Engineer: The target is the ferric uptake regulation protein from Helcococcus: MDILKDKGLKSTKTRTKILNLLKENSPLTAEQIYEHLMDSNIKLSSIYRNLAIFVDENIVIKSVGFDNISYYQLNTDHHKHQIVCTNCNKVVMIENCPLHEIEKDLEKSTGFKIMSHSFEFSGLCEDCQNTNK

The starting design is a 76-residue minibinder: NRRLRIIDVNFQRLVRVAPPEQEALRDEFEEIVRQPGFSQNPAKLRRAEEIARQFEPEARAIMYEFVRRLARAERQ

The two are predicted to dock like this:
Amino acid sequence: MDILKDKGLKSTKTRTKILNLLKENSPLTAEQIYEHLMDSNIKLSSIYRNLAIFVDENIVIKSVGFDNISYYQLNTDHHKHQIVCTNCNKVVMIENCPLHEIEKDLEKSTGFKIMSHSFEFSGLCEDCQNTNK
Amino acid sequence: NRRLRIIDVNFQRLVRVAPPEQEALRDEFEEIVRQPGFSQNPAKLRRAEEIARQFEPEARAIMYEFVRRLARAERQ
Repeated sequence: MDILKDKGLKSTKTRTKILNLLKENSPLTAEQIYEHLMDSNIKLSSIYRNLAIFVDENIVIKSVGFDNISYYQLNTDHHKHQIVCTNCNKVVMIENCPLHEIEKDLEKSTGFKIMSHSFEFSGLCEDCQNTNK
Repeated sequence: NRRLRIIDVNFQRLVRVAPPEQEALRDEFEEIVRQPGFSQNPAKLRRAEEIARQFEPEARAIMYEFVRRLARAERQ
């Protein structure tokens, strides 16, 4: 399936390499993508430019990680969400999006087709609940 | 990681406003400001500001803020 063609985007080597990388390694920051593609001589600014396009076209999901840096992953049913500890910044990944049943209920009640969503959680990890004393 | 956050936010802002015909200048600016300790090198700090002056006001403002925030982070 050619996700770039479906969105009316030119299929460049840079775009293909970014998307293939995110299929195998996700979520990643722009700098992590740059490091993985360093042998391809792709500049960091080009990665940021293409990621912005992919986010705008809903090909990629952008989220802010526990380190306050943006992370990117493909917009699929298997995309991940984060729980971040507000005290120590420990991050746990939710491997499967938990909203599919809720979205189905909302589609039935509103008549909308839901195409995307965005959420992350924050709270206290078990260690910080016990060691803040 | 404060430095990485500043870089990430400002690269995202610049890619939306900087014109493609000034790509070489933007790339030089980015190479300078990504170097740890650049703000403590007067020649590199001066060059980064000289580059920023060549951009339109919106991009230039982002570049000035980028330099200022990195310089503050490096002093702490």

Where do they meet?

Analyst: The binder's first helix lies across target L44, Y48 and R49, reaching D56 and the strand residues K62, N68, I69 and S70. Its second helix sits beside target K43, L44 and S45. Every structure and outcome here is a computational prediction, with no assay behind it. Each step is compared with the incumbent, the best design so far.

Engineer: Binder R34, in the second helix, rests against target L44. Should R34->E go into the affinity-maturation round?

Analyst: No; it is predicted to undermine binding. The variant has no reliable pose, so contacts cannot explain the loss, though reversing the charge may be unfavorable here.

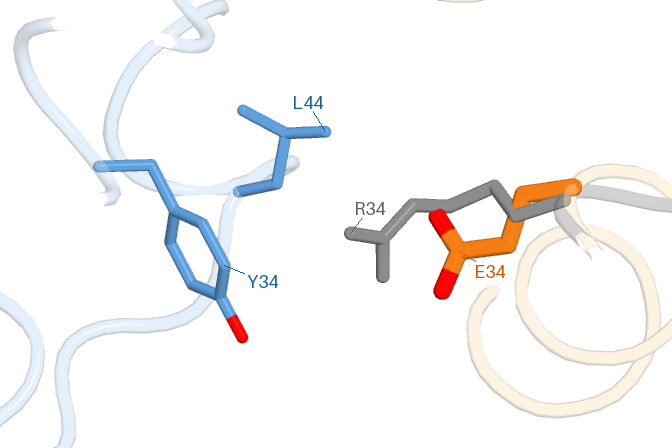
R34->E is overlaid on the earlier pose near target Y34 and L44, with the old side chain gray, the new one orange and target residues blue. These views use one predicted model apiece and draw its polar contacts as dashes; a bond that most other predictions lack is treated as absent in the text.

Engineer: Binder R5, in the first helix, lies against target N68 and I69. Would R5->A be a gain or a loss?

Analyst: A large predicted gain, and it enters the incumbent. Alanine keeps the contact with target N68, while binder E23 settles against target R49 and binder R26 against target S45. Binder D8 loses a hydrogen bond to target S70, and binder D27 its salt bridge to target K43. Removing a long, charged side chain may let both helices seat better.

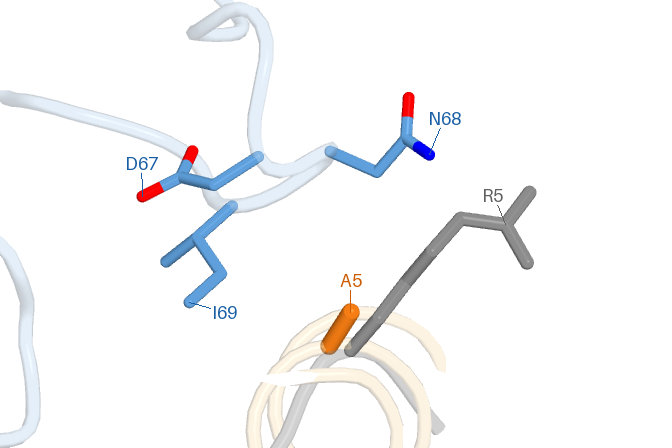
R5->A is shown with target D67, N68 and I69.

Engineer: In the first helix, binder Q12 touches target Y48 and hydrogen-bonds to K62 and S70, while binder R16 forms a salt bridge with target D56. Is the variant with Q12->M and R16->E worse than the incumbent?

Analyst: Yes, its predicted binding is far worse, with no dependable pose. Methionine cannot replace the amide's hydrogen bonds, and glutamate would probably repel target D56. Either could be responsible.

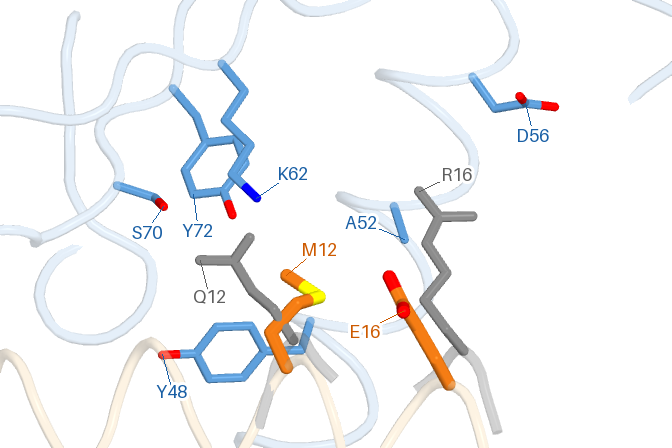
Q12->M and R16->E appear with target Y48, D56, K62 and S70.

Engineer: In the second helix, binder R26 hydrogen-bonds to the backbone of target S45, close to R49. Binder D27 touches target K43 and hydrogen-bonds to S45. If R26->A and D27->L were the only differences, would binding remain the same?

Analyst: No, it is expected to fall sharply. Alanine makes no lasting contact, leucine touches only target K43, and binder E23 no longer rests on target R49. Losing the hydrogen bonds to target S45 is a plausible cause.

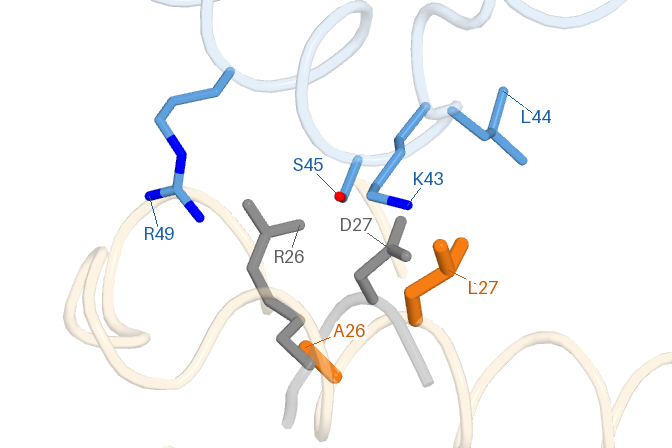
R26->A and D27->L are drawn with target K43, L44, S45 and R49.

Engineer: Binder V9, in the first helix, grazes target N68, and binder E23, in the second, forms a salt bridge with target R49. Say whether V9->N with E23->W hurts or helps.

Analyst: It hurts predicted binding badly. Asparagine finds no stable partner, and tryptophan lies against target R49 without pairing its charge. Binder R26 also lets go of target S45. The missing salt bridge may matter, but neither mutation is isolated.

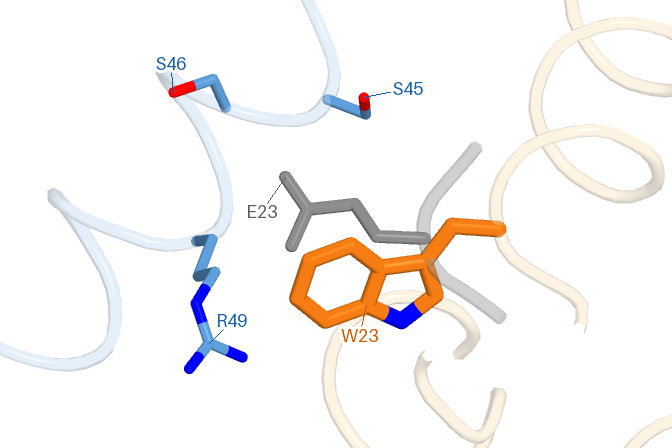
E23->W is shown with target S45, S46 and R49.

Engineer: Binder A5 touches target N68, and binder Q12 hydrogen-bonds to target K62 and S70. Should A5->K with Q12->M go forward for maturation?

Analyst: No; the pair seems to weaken modelled binding severely, and its placement is uncertain. Lysine restores a long positive side chain where alanine outperforms arginine, and methionine removes the amide, so both are suspects.

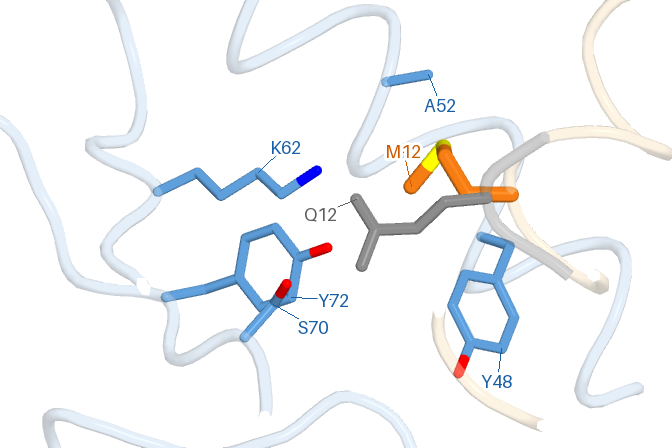
Q12->M appears among target Y48, K62, S70 and Y72.

Engineer: Binder N1, in the terminal loop, has no regular contact with the target. Would N1->S be a gain or a loss?

Analyst: Neither one; predicted binding is about the same, and the incumbent keeps asparagine. Serine only brushes target I69, probably too lightly to matter.

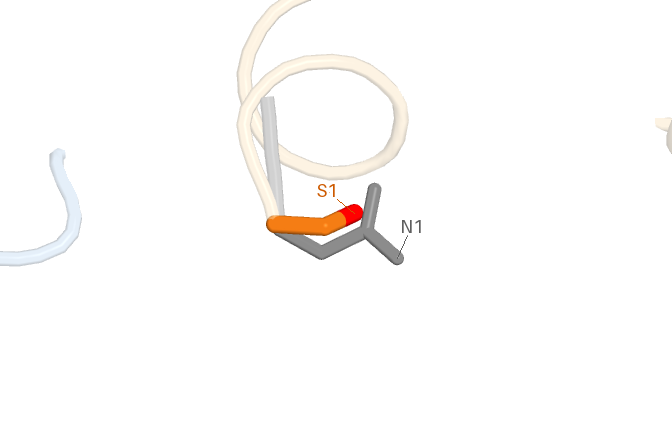
N1->S is shown with no target residue near enough to draw.

Engineer: Binder L4, in the first helix, just reaches target I69, and binder E23 pairs with target R49. Is the variant with L4->V and E23->H worse than the incumbent?

Analyst: Yes, far worse by prediction, and no trustworthy pose emerges. A mostly neutral histidine would likely give up the salt bridge, although valine, which suits helices less than leucine, could contribute.

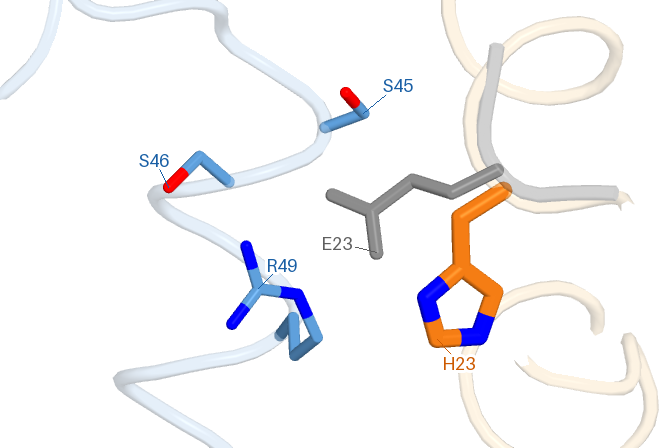
E23->H is overlaid on the earlier pose beside target S45, S46 and R49.

Engineer: Binder Q12 sits among target Y48, K62 and S70, and binder E30, in the second helix, touches target S45. With only Q12->W and E30->W changed, would binding stay the same?

Analyst: No, computed binding drops steeply, leaving no clear pose. These bulky rings may crowd the interface, and the glutamine's hydrogen bonds would probably go too.

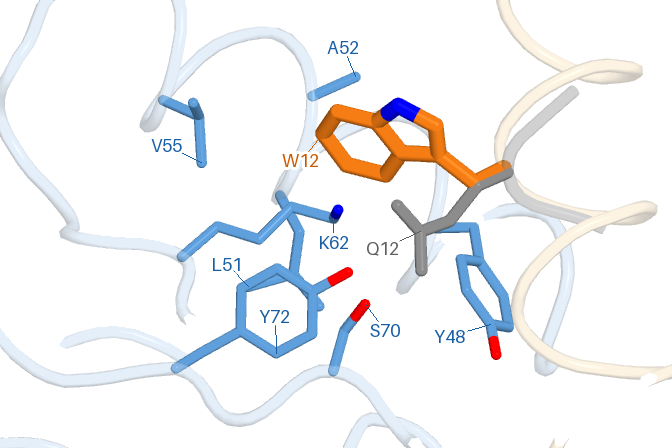
Q12->W is drawn with target Y48, A52, K62, S70 and Y72.

Engineer: Binder Q12 hydrogen-bonds to target K62 and S70, and binder R26 to the backbone of target S45. Does Q12->R with R26->L hurt or help?

Analyst: It hurts greatly in the prediction. Arginine retains contact with target Y48 and S70 but brings a positive charge beside K62. Leucine touches target S45 without a hydrogen bond, and neighboring contacts shift. Repulsion from target K62 is a reasonable guess, though the mutations come together.

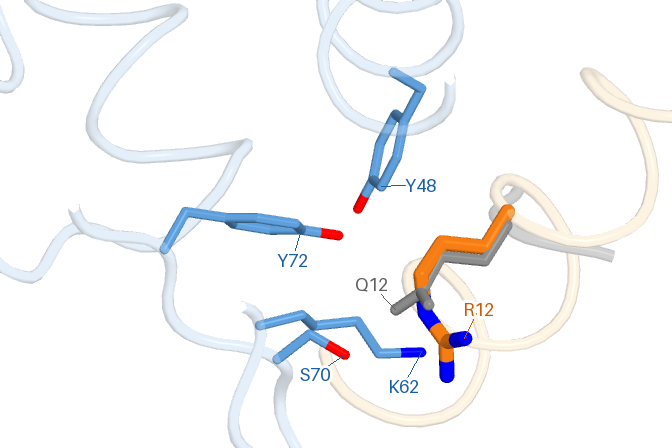
Q12->R appears with target Y48, K62, S70 and Y72.

Engineer: Binder D8, in the first helix, touches target I69 and hydrogen-bonds to Y48 and the S70 backbone. Binder R16 pairs with target D56. Should D8->I with R16->W enter the maturation round?

Analyst: No; predicted binding is much weaker, without a credible pose. Isoleucine's side chain cannot hydrogen-bond and tryptophan cannot form a salt bridge, so the helix presumably loses polar anchors at both positions.

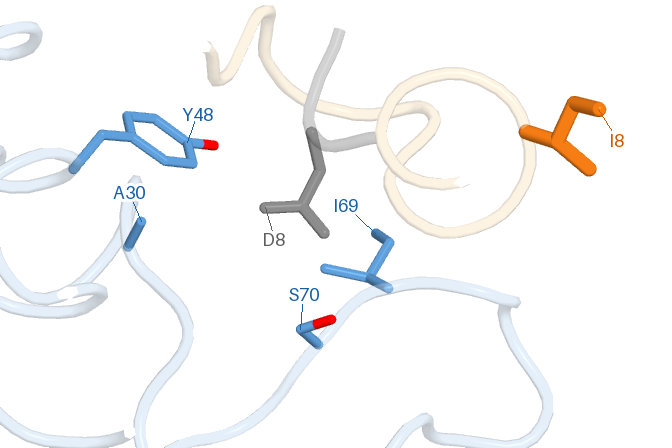
D8->I is overlaid on the earlier pose near target A30, Y48, I69 and S70.

Engineer: Binder L4 skims target I69, while binder Q12 links target K62 and S70. Would L4->I with Q12->R be a gain or a loss?

Analyst: A large computed loss, with the pose unresolved. The leucine mutation is conservative, so I suspect arginine near target K62, as in the other Q12->R variant, but that is an inference.

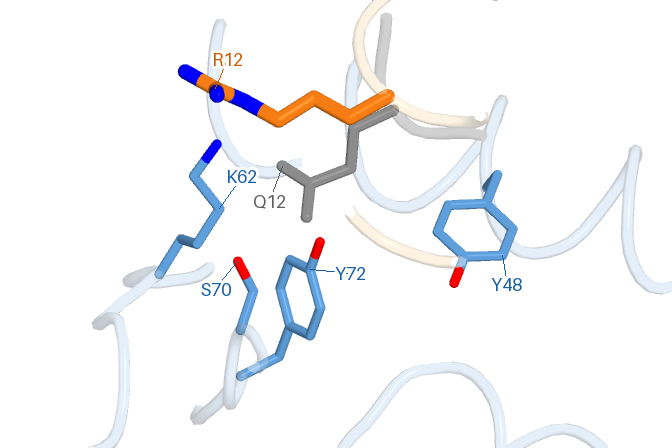
Q12->R is overlaid on the earlier pose among target Y48, K62, S70 and Y72.

Engineer: Binder D8 hydrogen-bonds to target Y48 and the S70 backbone. Is D8->Q alone worse than the incumbent?

Analyst: Yes, it is predicted to be far worse, and cannot be placed reliably. This single mutation suggests that polarity is not enough: the site probably needs aspartate's short reach, its negative charge, or both.

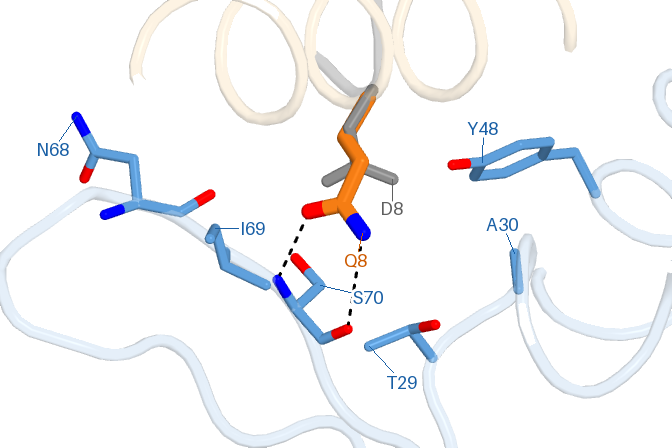
D8->Q is shown with target Y48, N68, I69 and S70.

Engineer: Binder F11, in the first helix, rests on target L44 and Y48, and binder R26 hydrogen-bonds to target S45. If F11->I and R26->L were the only differences, would binding be unchanged?

Analyst: No, it is expected to decrease. Isoleucine keeps target Y48 but loses L44, and leucine touches target S45 without the hydrogen bond. Binder D27 and E30 also stop pressing against that serine. Together the mutations may seat the second helix less well.

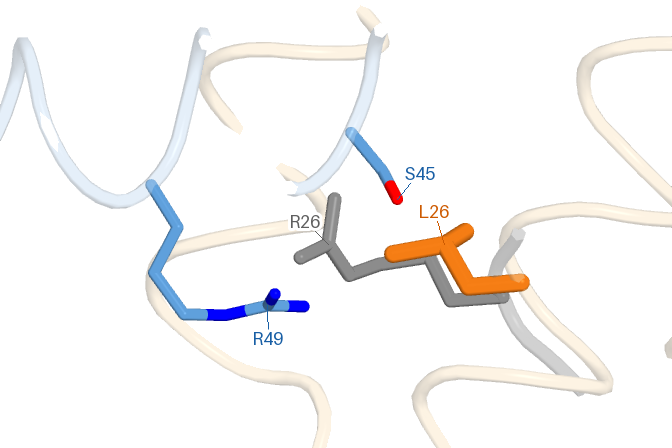
R26->L is drawn beside target S45 and R49.

Engineer: Binder F11 still contacts target L44 and Y48, and binder E30 touches target S45. Say whether F11->I with E30->L hurts or helps.

Analyst: It helps predicted binding, and both mutations join the incumbent. Isoleucine rests on target Y48, as binder D8 now does, while leucine only grazes target S45. Binder R26 still hydrogen-bonds to that serine, though no longer to its backbone. Leucine may favor the helix or cost less to shield from water, but the contacts offer no clear explanation. F11->I appears in both a loss and a gain, so its partner seems to matter.

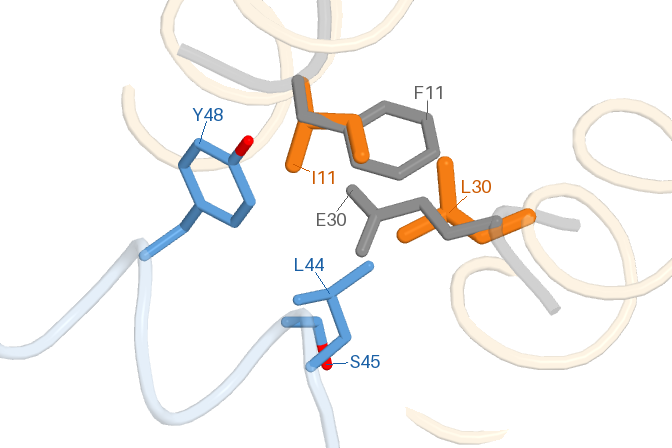
F11->I and E30->L appear with target L44, S45 and Y48.

Engineer: Binder R26 and D27 both hydrogen-bond to target S45. Should R26->K with D27->N go into the maturation round?

Analyst: No; they are predicted to undermine binding heavily, with no convincing pose. Both look conservative, but asparagine removes a negative charge near target K43, and lysine changes the hydrogen-bonding geometry. Either might unsettle this patch.

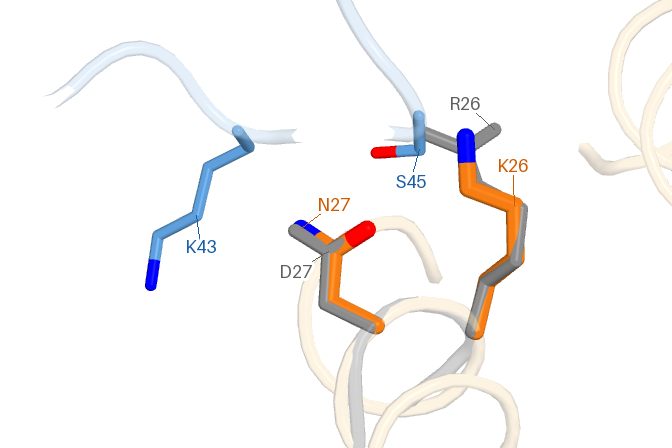
R26->K and D27->N are overlaid on the earlier pose by target K43 and S45.

Engineer: Binder E23 forms a salt bridge with target R49, while binder R26 hydrogen-bonds to target S45 and sits near that same positive R49. Would E23->D with R26->L be a gain or a loss?

Analyst: A predicted gain, and both are carried forward. Aspartate keeps the salt bridge and nestles against target R49, while leucine touches target S45. The backbones of binder V15 and A18 now hydrogen-bond to target R49, and binder I11 reaches target L44. A shorter acid and the removal of a competing positive charge may let the target's arginine settle in. R26->L also occurs in losing pairs, so the credit belongs to the combination.

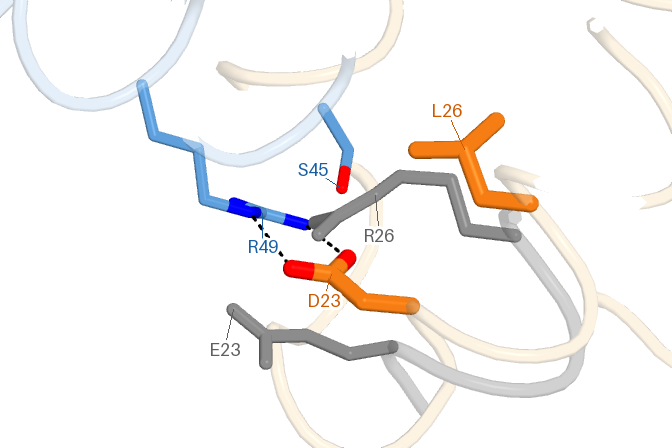
E23->D and R26->L are shown with target S45 and R49.

Engineer: In the first helix, binder I11 lies against target L44 and Y48, and binder V15 against target Y48 and R49. Is the variant with I11->K and V15->E worse than the incumbent?

Analyst: Yes, modelled binding is far worse. Both positions keep their contacts, and lysine adds target S45, but binder R16 loses its salt bridge to target D56, and binder L26 and R34 leave target S45 and L44, respectively. Burying charges against a largely nonpolar patch is probably costly.

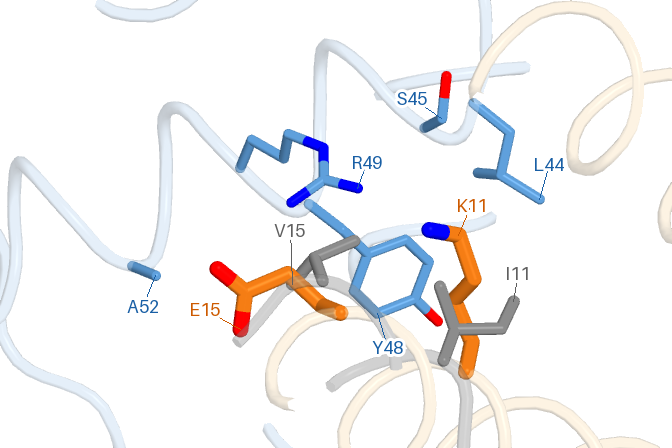
I11->K and V15->E are drawn with target L44, S45, Y48 and R49.

Engineer: Which design is best overall?

Analyst: The one carrying R5->A, F11->I, E23->D, R26->L and E30->L. It is predicted to bind far better than the start, with a confidently modelled interface. Its sequence is: NRRLAIIDVNIQRLVRVAPPEQDALLDEFLEIVRQPGFSQNPAKLRRAEEIARQFEPEARAIMYEFVRRLARAERQ

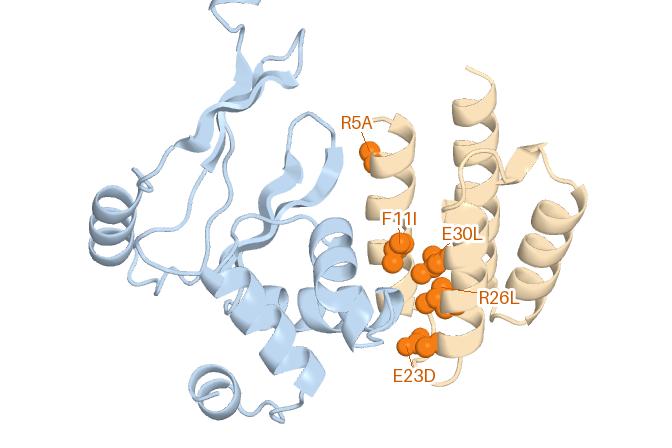
The whole final complex shows the target in pale blue and the binder in pale orange, with side chains that differ from the start as orange spheres.

Engineer: What does this target want from a binder?

Analyst: The predictions favor a nonpolar center flanked by well-matched polar groups. On the first helix, binder I11 and V15 cover target Y48. Binder D8 supplies a short acid for target Y48 and the S70 backbone, binder Q12 a neutral amide for target K62 and S70, and binder R16 a positive charge for target D56. Binder position 5 does best small.

On the second helix, they favor acids at binder positions 23 and 27, the first facing target R49 and the second target K43 and S45. Leucines at binder positions 26 and 30 do well alongside their partner mutations, and binder R34 touches target L44 and pairs with E31.

They argue against long positive side chains at binder position 5, replacing binder D8 or Q12, charging the nonpolar center, removing the acids at binder positions 23 and 27, and reversing the charge of binder R16 or R34. The evidence is most direct for binder positions 5, 8 and 34, where single mutations isolate the effect; the rest is inferred from pairs.